# GST N-terminal domain-containing protein: nanobody interface notes

Target, GST N-terminal domain-containing protein: MKLVRWFLGCIILFFNFVFTPRSKKRASDEQAQLDQQTSQFKLYQFKACPFCVKVRRAIKREGLNIETRDAKDNEQYRQELLEQGGKVKVPCLRIEQNGQVQWLYESNDIIAYLNKVAA

Starting nanobody, and the first baseline (both chains are numbered sequentially from their first residue): QVQLVESGGGLVQAGGSLRLSCAASGSIYSAYFWGWYRQAPGKQRDFLAVIDEYGDTKYADSVKGRFTISRDNAKNTAYLQMNSLKVEDTAVYYCAALDMDYEPGLYWGQGTQVTVSS

Co-folded model of the target and the binder:
């Protein structure tokens, strides 16, 4: 199954590279407020995972700036997912606000959350 | 399983127009990319057009300005509007869909014949 997943990952990365979404543009003060809010967000992801590509495309489209953490080859990020988030699954958005941390799994739920943040 | 079904092919005179449709059925609810390709007899399959989930498009140079790809997400359907058709546009036309949601994968339709007469 790794070979089939690798091949699909290559296809998805190719389409994502060639057809990168066009980002929304905002007034600079609006963008600065969003950047302040998202500065505490972290997206745990694998580069070639289809569901992670979905989330990265949504982030790009909405013009959000969110740090990515590649959990494929980083054992510390995988350990954070397991011990703090509860499971080693990607994509996962770590949301930190007012000293509280939320771990949001499932690509469609992450996209819905980020669309609300960008609204 | 997932099925893509093309329709709208047929015989048309040079200079005329056709609109192809491609509908997805089965477990696909929303393809992320739709594409159209064609294959003339004795030739390799050629890329024509692609549209992403946001409606952004790219075209092969040979059809730019004459063909328009579009999509209707509510109907899970893609379209290819073909104008100013030429005899050299005669081919079997295939749609493709790349799903990244329910059953990730690249899926192909069975093809529909377009014949352009002079």
């Amino acid at each position: 199954m790794k070979l089939v997943r690798w091949f699909l990952g290559c296809i998805i990365l190719f389409f994502n590279f060639v057809f990168t979404p066009r980002s929304k543009k905002r007034a600079s003060d609006e963008q600065a407020q969003l950047d302040q809010q998202t500065s505490q967000f972290k997206l745990y992801q694998f580069k070639a995972c289809p569901f992670c590509v979905k989330v990265r495309r949504a982030i790009k489209r909405e013009g959000l700036n969110i740090e990515t953490r590649d959990a494929k080859d980083n054992e510390q990020y995988r350990q954070e997912l397991l011990e703090q988030g509860g499971k080693v699954k990607v994509p996962c958005l770590r949301i930190e606000q007012n000293g509280q941390v939320q771990w949001l799994y499932e690509s469609n739920d992450i996209i819905a959350y980020l669309n609300k943040v960008a609204a | 399983q997932v099925q893509l079904v093309e329709s709208g092919g047929g015989l048309v005179q040079a200079g005329g127009s056709l609109r192809l449709s491609c509908a997805a059925s089965g477990s696909i609810y929303s393809a992320y990319f739709w594409g159209w390709y064609r294959q003339a007899p004795g030739k390799q399959r050629d890329f024509l057009a692609v549209i992403d989930e946001y409606g952004d498009t790219k075209y092969a140079d040979s059809v730019k300005g004459r063909f328009t790809i579009s999509r209707d997400n509510a109907k899970n359907t893609a379209y290819l509007q073909m104008n100013s058709l030429k005899v050299e546009d005669t081919a079997v036309y295939y749609c493709a869909a790349l799903d990244m949601d329910y059953e990730p994968g690249l899926y192909w339709g069975q093809g529909t014949q377009v014949t352009v007469s002079s």

Every structure and every binding outcome on this page comes from computation; nothing here has been measured.

## 1. Leucine in place of Asp56

Asp56 sits in CDR2 of the binder, where it makes only light contact with the target's Arg22 and Arg61.

Change: leucine in place of Asp56. Effect on the binder's hold on the target: predicted to be far looser. The baseline stays as it is. The model finds no reliable placement for Leu56, so there are no new contacts to read. A likely reason is charge: aspartate suits a neighbourhood with two arginines, and leucine offers them nothing.

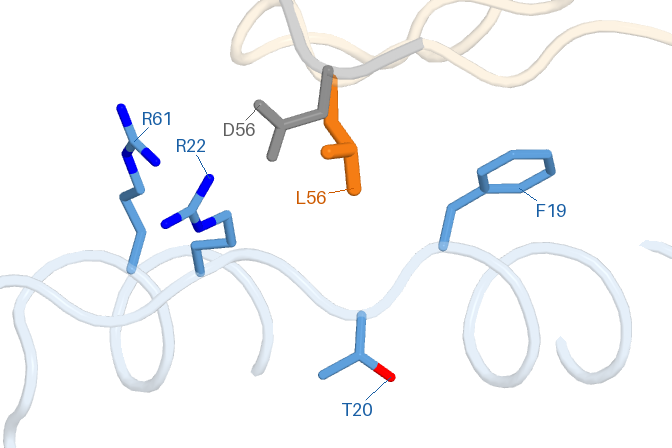
Leucine in place of Asp56, near the target's Phe19, Thr20, Arg22 and Arg61; the old side chain is gray, the new one orange and the target's residues blue. Only one of the repeated predictions is pictured each time, with dashes for its possible hydrogen bonds; the discussion ignores those that don't recur across predictions.

## 2. Valine in place of Leu98, tryptophan in place of Asp101

Both positions are in CDR3. Leu98 rests against the target's Ile11, Ile12 and Phe15, while Asp101 forms a salt bridge with the target's Lys54.

The variant with Val98 and Trp101 is predicted to be a far weaker binder than the baseline, which is kept. Neither new residue can be placed with confidence. The pair trims a greasy contact and removes a negative charge facing a lysine, and either loss could plausibly hurt. The round does not separate them.

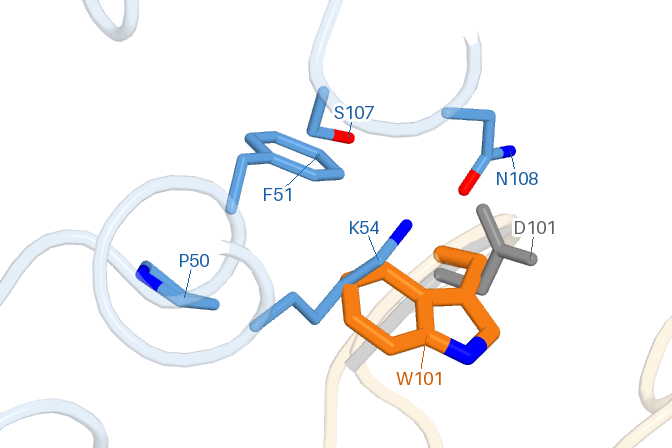
Tryptophan in place of Asp101, laid onto the earlier design's pose, with the target's Pro50, Phe51, Lys54, Ser107 and Asn108.

## 3. Aspartate in place of Glu53, phenylalanine in place of Gly105

Glu53, in CDR2, forms a salt bridge with the target's Arg57. Gly105, in CDR3, just grazes the target's Leu8.

If the binder is given these two mutations, it will likely bind the target much worse. The baseline carries on unchanged. The modelled complex is too uncertain to show what Asp53 or Phe105 touches. Aspartate keeps the charge but is shorter, and phenylalanine adds bulk where there was no side chain; the cause could lie with either or both.

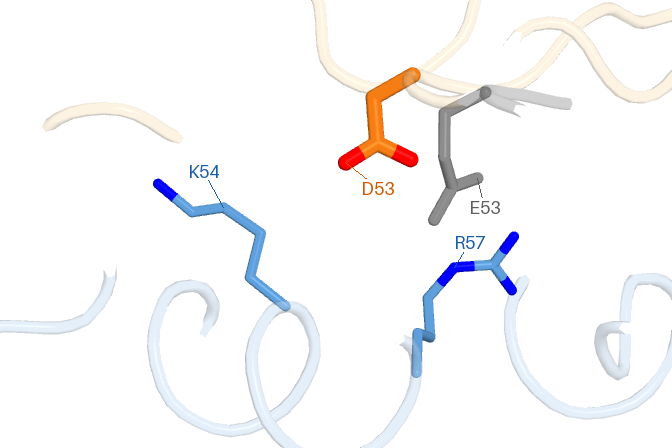
Aspartate in place of Glu53, with the target's Lys54 and Arg57.

## 4. Aspartate in place of Tyr54

Tyr54 is a CDR2 residue whose ring lies against the target's Pro21 and Arg61.

Change: aspartate in place of Tyr54. Effect on the binder's hold on the target: much looser, by prediction. The baseline is retained. No trustworthy position emerges for Asp54. A negative charge might seem welcome beside Arg61, but aspartate is small and has no ring, so it probably cannot replace the broad surface that tyrosine offers.

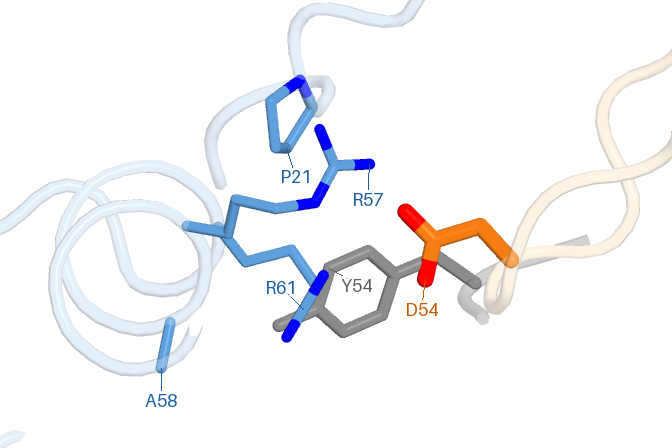
Aspartate in place of Tyr54, with the target's Pro21, Arg57, Ala58 and Arg61.

## 5. Methionine in place of Lys58

Lys58, at the far end of CDR2, lays its side chain along the target's Val18 and Phe19.

The Met58 variant is predicted to be about the same as the baseline in binding, and it is not carried forward. Met58 touches the same two residues, Val18 and Phe19. Both side chains are long and flexible with a good deal of nonpolar surface, which probably explains why the swap matters so little.

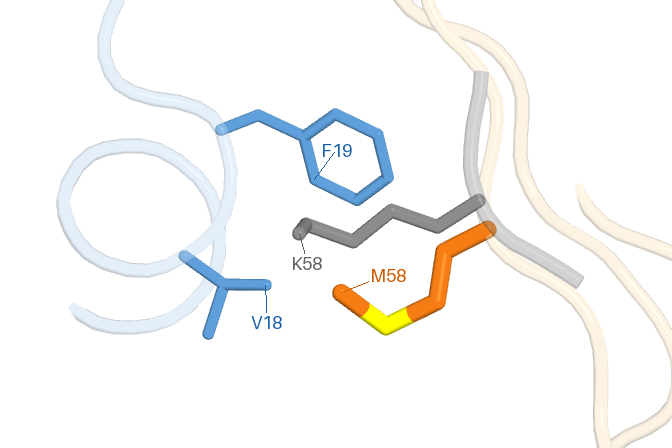
Methionine in place of Lys58, with the target's Val18 and Phe19.

## 6. Leucine in place of Glu53, isoleucine in place of Gly105

In the baseline, Glu53 is still salt-bridged to the target's Arg57, and Gly105 still only brushes Leu8.

If the binder is given both mutations, it will likely bind the target worse. The baseline stays. The predicted pose shifts, and neither Leu53 nor Ile105 holds a lasting contact. The binder's Tyr32 gains a hydrogen bond to Arg57 and packs on it, and Val50 reaches Phe15. Against that, Tyr54 loses Pro21, Leu98 loses Phe15 and Met100 loses Ile12. The losses fall largely on nonpolar contacts, which may outweigh the gains, but the share of each mutation is unknown.

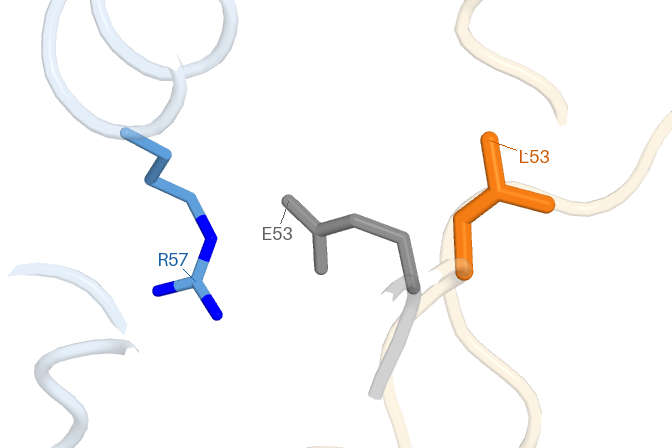
Leucine in place of Glu53, with the target's Arg57.

## 7. Threonine in place of Tyr32, arginine in place of Gly105

Tyr32, in CDR1, packs against the target's Lys54. Gly105 is the glycine that skims Leu8.

Change: threonine in place of Tyr32 and arginine in place of Gly105. Effect on the binder's hold on the target: far looser, as modelled. The baseline is unchanged. Neither replacement settles into a dependable position. Threonine gives up an aromatic ring, and arginine brings a positive charge to a target surface already rich in lysine and arginine; the two effects cannot be told apart.

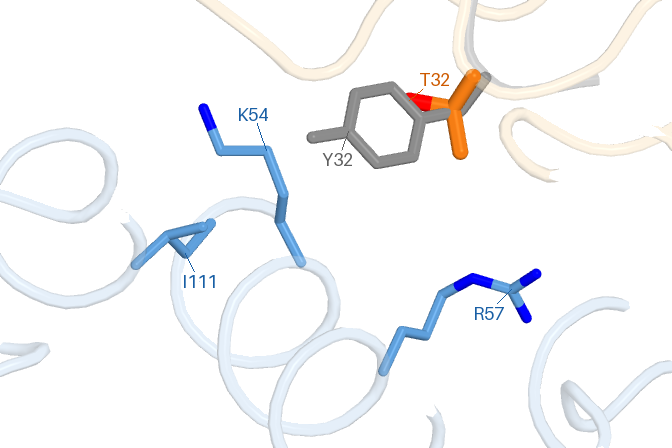
Threonine in place of Tyr32, with the target's Lys54, Arg57 and Ile111.

## 8. Alanine in place of Tyr32, histidine in place of Tyr54

Here both tyrosines change: Tyr32, which covers Lys54, and Tyr54, which lies on Pro21 and Arg61.

The variant with Ala32 and His54 is predicted to be a weaker binder than the baseline, so the baseline stands. His54 still packs on the target's Arg61 and adds a hydrogen bond to it, but no longer covers Pro21. Ala32 has no steady contact, and Met100 loses Ile12 and Lys54. Less aromatic surface overall is a reasonable explanation, though the round cannot assign it to one position.

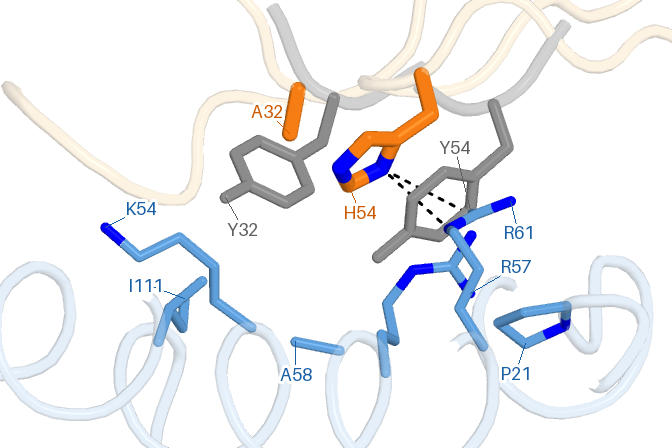
Alanine in place of Tyr32 and histidine in place of Tyr54, with the target's Pro21, Lys54, Arg57, Ala58, Arg61 and Ile111.

## 9. Valine in place of Glu53

Glu53 is one of two binder acids salt-bridged to the target's Arg57; the other is Asp52.

If the binder is given valine at position 53, it will likely bind the target better. This variant becomes the new baseline. Val53 itself has no steady contact. Instead, Tyr32 now hydrogen-bonds to Arg57 and packs on it, and the binder's Phe47 packs on Phe19, while Tyr54 lets go of Pro21. With Asp52 still paired to Arg57, the second acid may be dispensable, and a smaller, uncharged residue may leave Arg57 open to Tyr32.

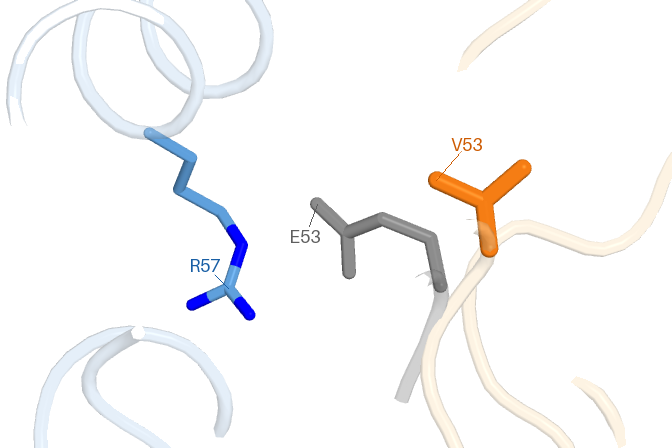
Valine in place of Glu53, with the target's Arg57.

## 10. Lysine in place of Gly105

Gly105 keeps its slight contact with the target's Leu8 in the new baseline, and this time it changes alone.

Change: lysine in place of Gly105. Effect on the binder's hold on the target: looser, according to the prediction. The baseline from round 9 remains. Lys105 finds no steady partner and the pose shifts. Asp52 and Asp56 now pack on Phe19, and Met100 makes a hydrogen bond to Lys54 through its backbone. Lost are Phe47 on Phe19, Leu98 on Phe15 and Met100 on Val53. A long, charged side chain probably fits poorly beside nonpolar Leu8.

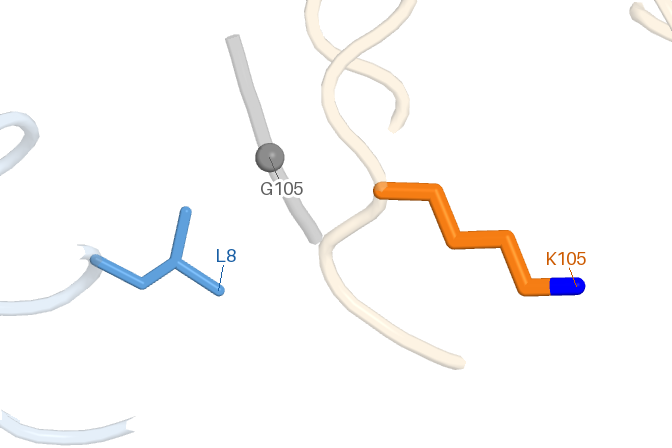
Lysine in place of Gly105, with the target's Leu8.

## 11. Histidine in place of Tyr32, tryptophan in place of Leu106

In this baseline Tyr32 packs on the target's Lys54 and Arg57 and hydrogen-bonds to Arg57. Leu106, in CDR3, packs on Ile11.

The variant with His32 and Trp106 is predicted to be a stronger binder than the baseline, and it takes over as the baseline. His32 keeps both the hydrogen bond and the packing on Arg57 but drops Lys54. Trp106 covers Phe15 as well as Ile11. Tyr54 regains Pro21 and Leu98 packs on Ile11, while Phe47 leaves Phe19. Tryptophan's larger aromatic surface may well help on this greasy patch, but the two mutations came together and the credit stays shared.

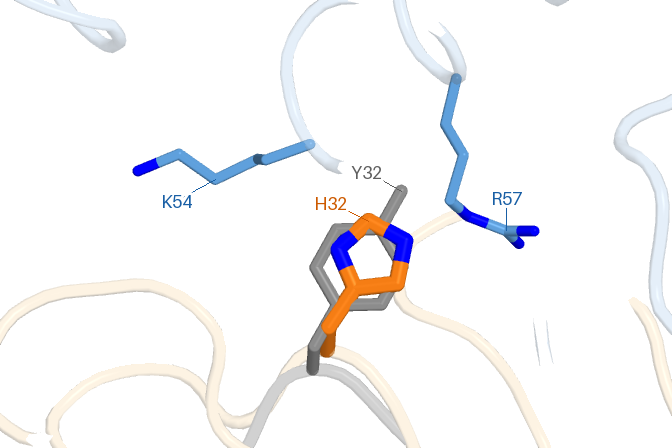
Histidine in place of Tyr32, with the target's Lys54 and Arg57.

## 12. Aspartate in place of Pro104, phenylalanine in place of Trp106

Pro104, in CDR3, packs on the target's Pro50 and Phe51; Trp106 packs on Ile11 and Phe15.

If the binder is given these two mutations, it will likely bind the target far worse. The baseline from round 11 holds. The model offers no dependable view of either new side chain. Aspartate would set a charge against nonpolar Pro50 and Phe51, which is a plausible cause, although the smaller ring at 106 may contribute too.

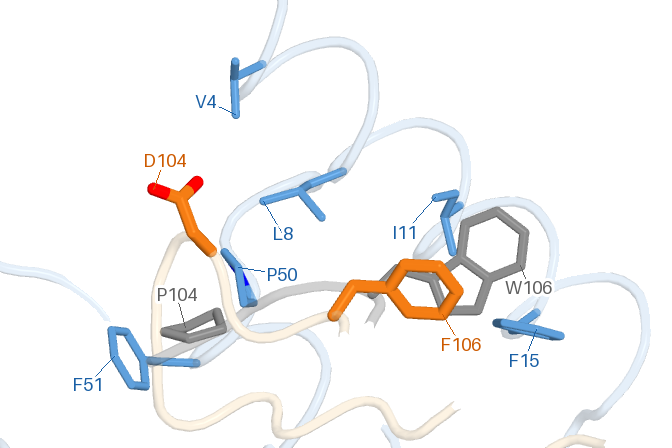
Phenylalanine in place of Trp106 and aspartate in place of Pro104, with the target's Val4, Leu8, Ile11, Phe15, Pro50 and Phe51.

## 13. Serine in place of Gly105

Gly105 still does little more than graze the target's Leu8.

Change: serine in place of Gly105. Effect on the binder's hold on the target: predicted to be much looser. The baseline does not move. Ser105 grazes Leu8 just as glycine did. Lys58 gains packing on Val18, and Leu98 loses Ile11. These small differences do not explain so large a drop.

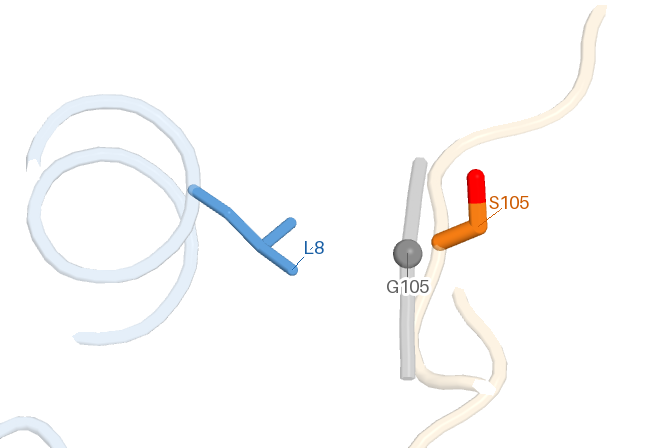
Serine in place of Gly105, with the target's Leu8.

## 14. Isoleucine in place of Pro104

Pro104 packs on the target's Pro50 and Phe51, and here it changes alone.

The Ile104 variant is predicted to be a far weaker binder than the baseline, which is kept. Ile104 still packs on both Pro50 and Phe51, and the only listed loss is Leu98's contact with Ile11. Isoleucine is nonpolar too, so polarity is not the issue, and the contacts leave most of the result unexplained.

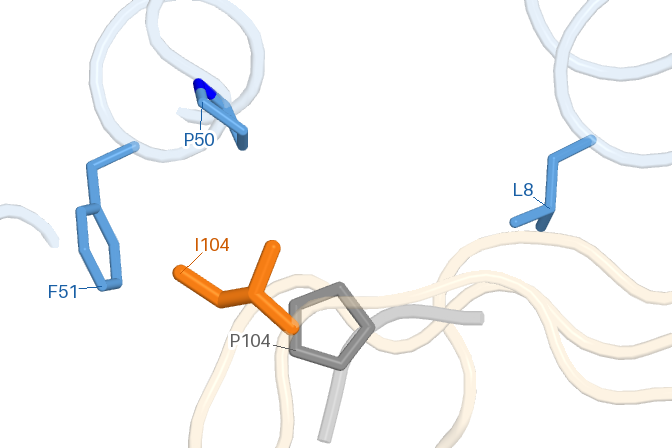
Isoleucine in place of Pro104, with the target's Leu8, Pro50 and Phe51.

## 15. Tyrosine in place of Phe33

Phe33, in CDR1, packs on the target's Phe15, Phe19 and Arg57.

If the binder is given tyrosine at position 33, it will likely bind the target much worse. The baseline remains in place. Tyr33 has no reliable modelled position. The mutation keeps the ring and adds a hydroxyl, so the likely trouble is a polar group, slightly larger than before, pressed against two phenylalanines.

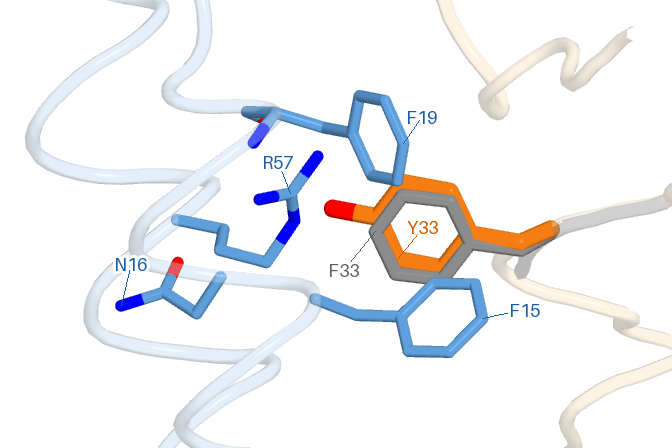
Tyrosine in place of Phe33, laid onto the earlier design's pose, with the target's Phe15, Asn16, Phe19 and Arg57.

## 16. Glutamine in place of Tyr54, isoleucine in place of Pro104

Tyr54 now packs on the target's Pro21 and Arg61 and hydrogen-bonds to the backbone of Ala58. Pro104 packs on Pro50 and Phe51.

Change: glutamine in place of Tyr54 and isoleucine in place of Pro104. Effect on the binder's hold on the target: far looser, in the model's estimate. The baseline is kept. Neither residue is placed with confidence. Ile104 alone already gives a large predicted loss in round 14, so this round says little about glutamine, though it does lack tyrosine's ring.

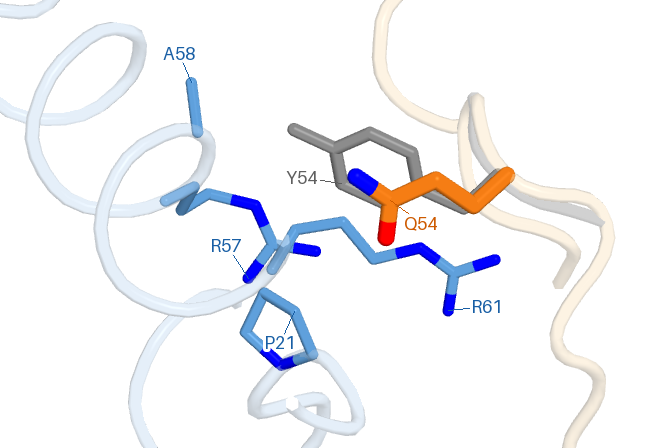
Glutamine in place of Tyr54, laid onto the earlier design's pose, with the target's Pro21, Arg57, Ala58 and Arg61.

## The resulting design

The best design is the baseline set in round 11, carrying Val53, His32 and Trp106. It is predicted to bind far better than the starting nanobody, and its modelled interface is moderately confident.

Final nanobody: QVQLVESGGGLVQAGGSLRLSCAASGSIYSAHFWGWYRQAPGKQRDFLAVIDVYGDTKYADSVKGRFTISRDNAKNTAYLQMNSLKVEDTAVYYCAALDMDYEPGWYWGQGTQVTVSS

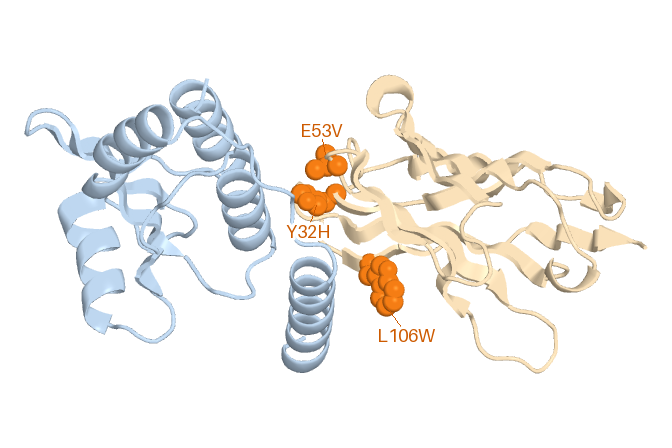
The whole final complex, with the target pale blue, the binder pale orange and the side chains that differ from the start shown as orange spheres.

## What this target wants from a binder

The predictions favor a binder that covers a greasy surface and answers the basic residues beside it. In CDR3, Leu98, Met100 and Trp106 cover the target's Ile11, Ile12, Phe15, Pro50 and Val53, so large nonpolar side chains belong there. Trp106 arrives in a favorable pair, so its own share is unproven. Pro104 is best kept: isoleucine alone is predicted to be far worse, even with the same direct contacts.

Phe33 should stay a plain, nonpolar ring against Phe15 and Phe19. Position 54 favors tyrosine, since aspartate alone costs a great deal; histidine and glutamine appear only in losing pairs. Position 32 does well with a side chain that can both pack on and hydrogen-bond to Arg57, as tyrosine and histidine do, while alanine and threonine appear only in pairs that fare worse.

Acids matter by position. Asp52 pairs with Arg57, Asp56 with Arg61 and Asp101 with Lys54. Losing Asp56 alone is predicted to be very costly; Asp101 is tested only alongside a change at Leu98. At position 53 the acid is not needed, and valine is favored over glutamate. Position 58 is forgiving, at least in the starting design, where lysine and methionine come out about even.

Above all, the predictions advise leaving Gly105 alone. Lysine and serine each lower the predicted binding by themselves, and phenylalanine, isoleucine and arginine all appear in losing pairs. Also worth avoiding are a charge at position 54 and, with less certainty, one at position 104.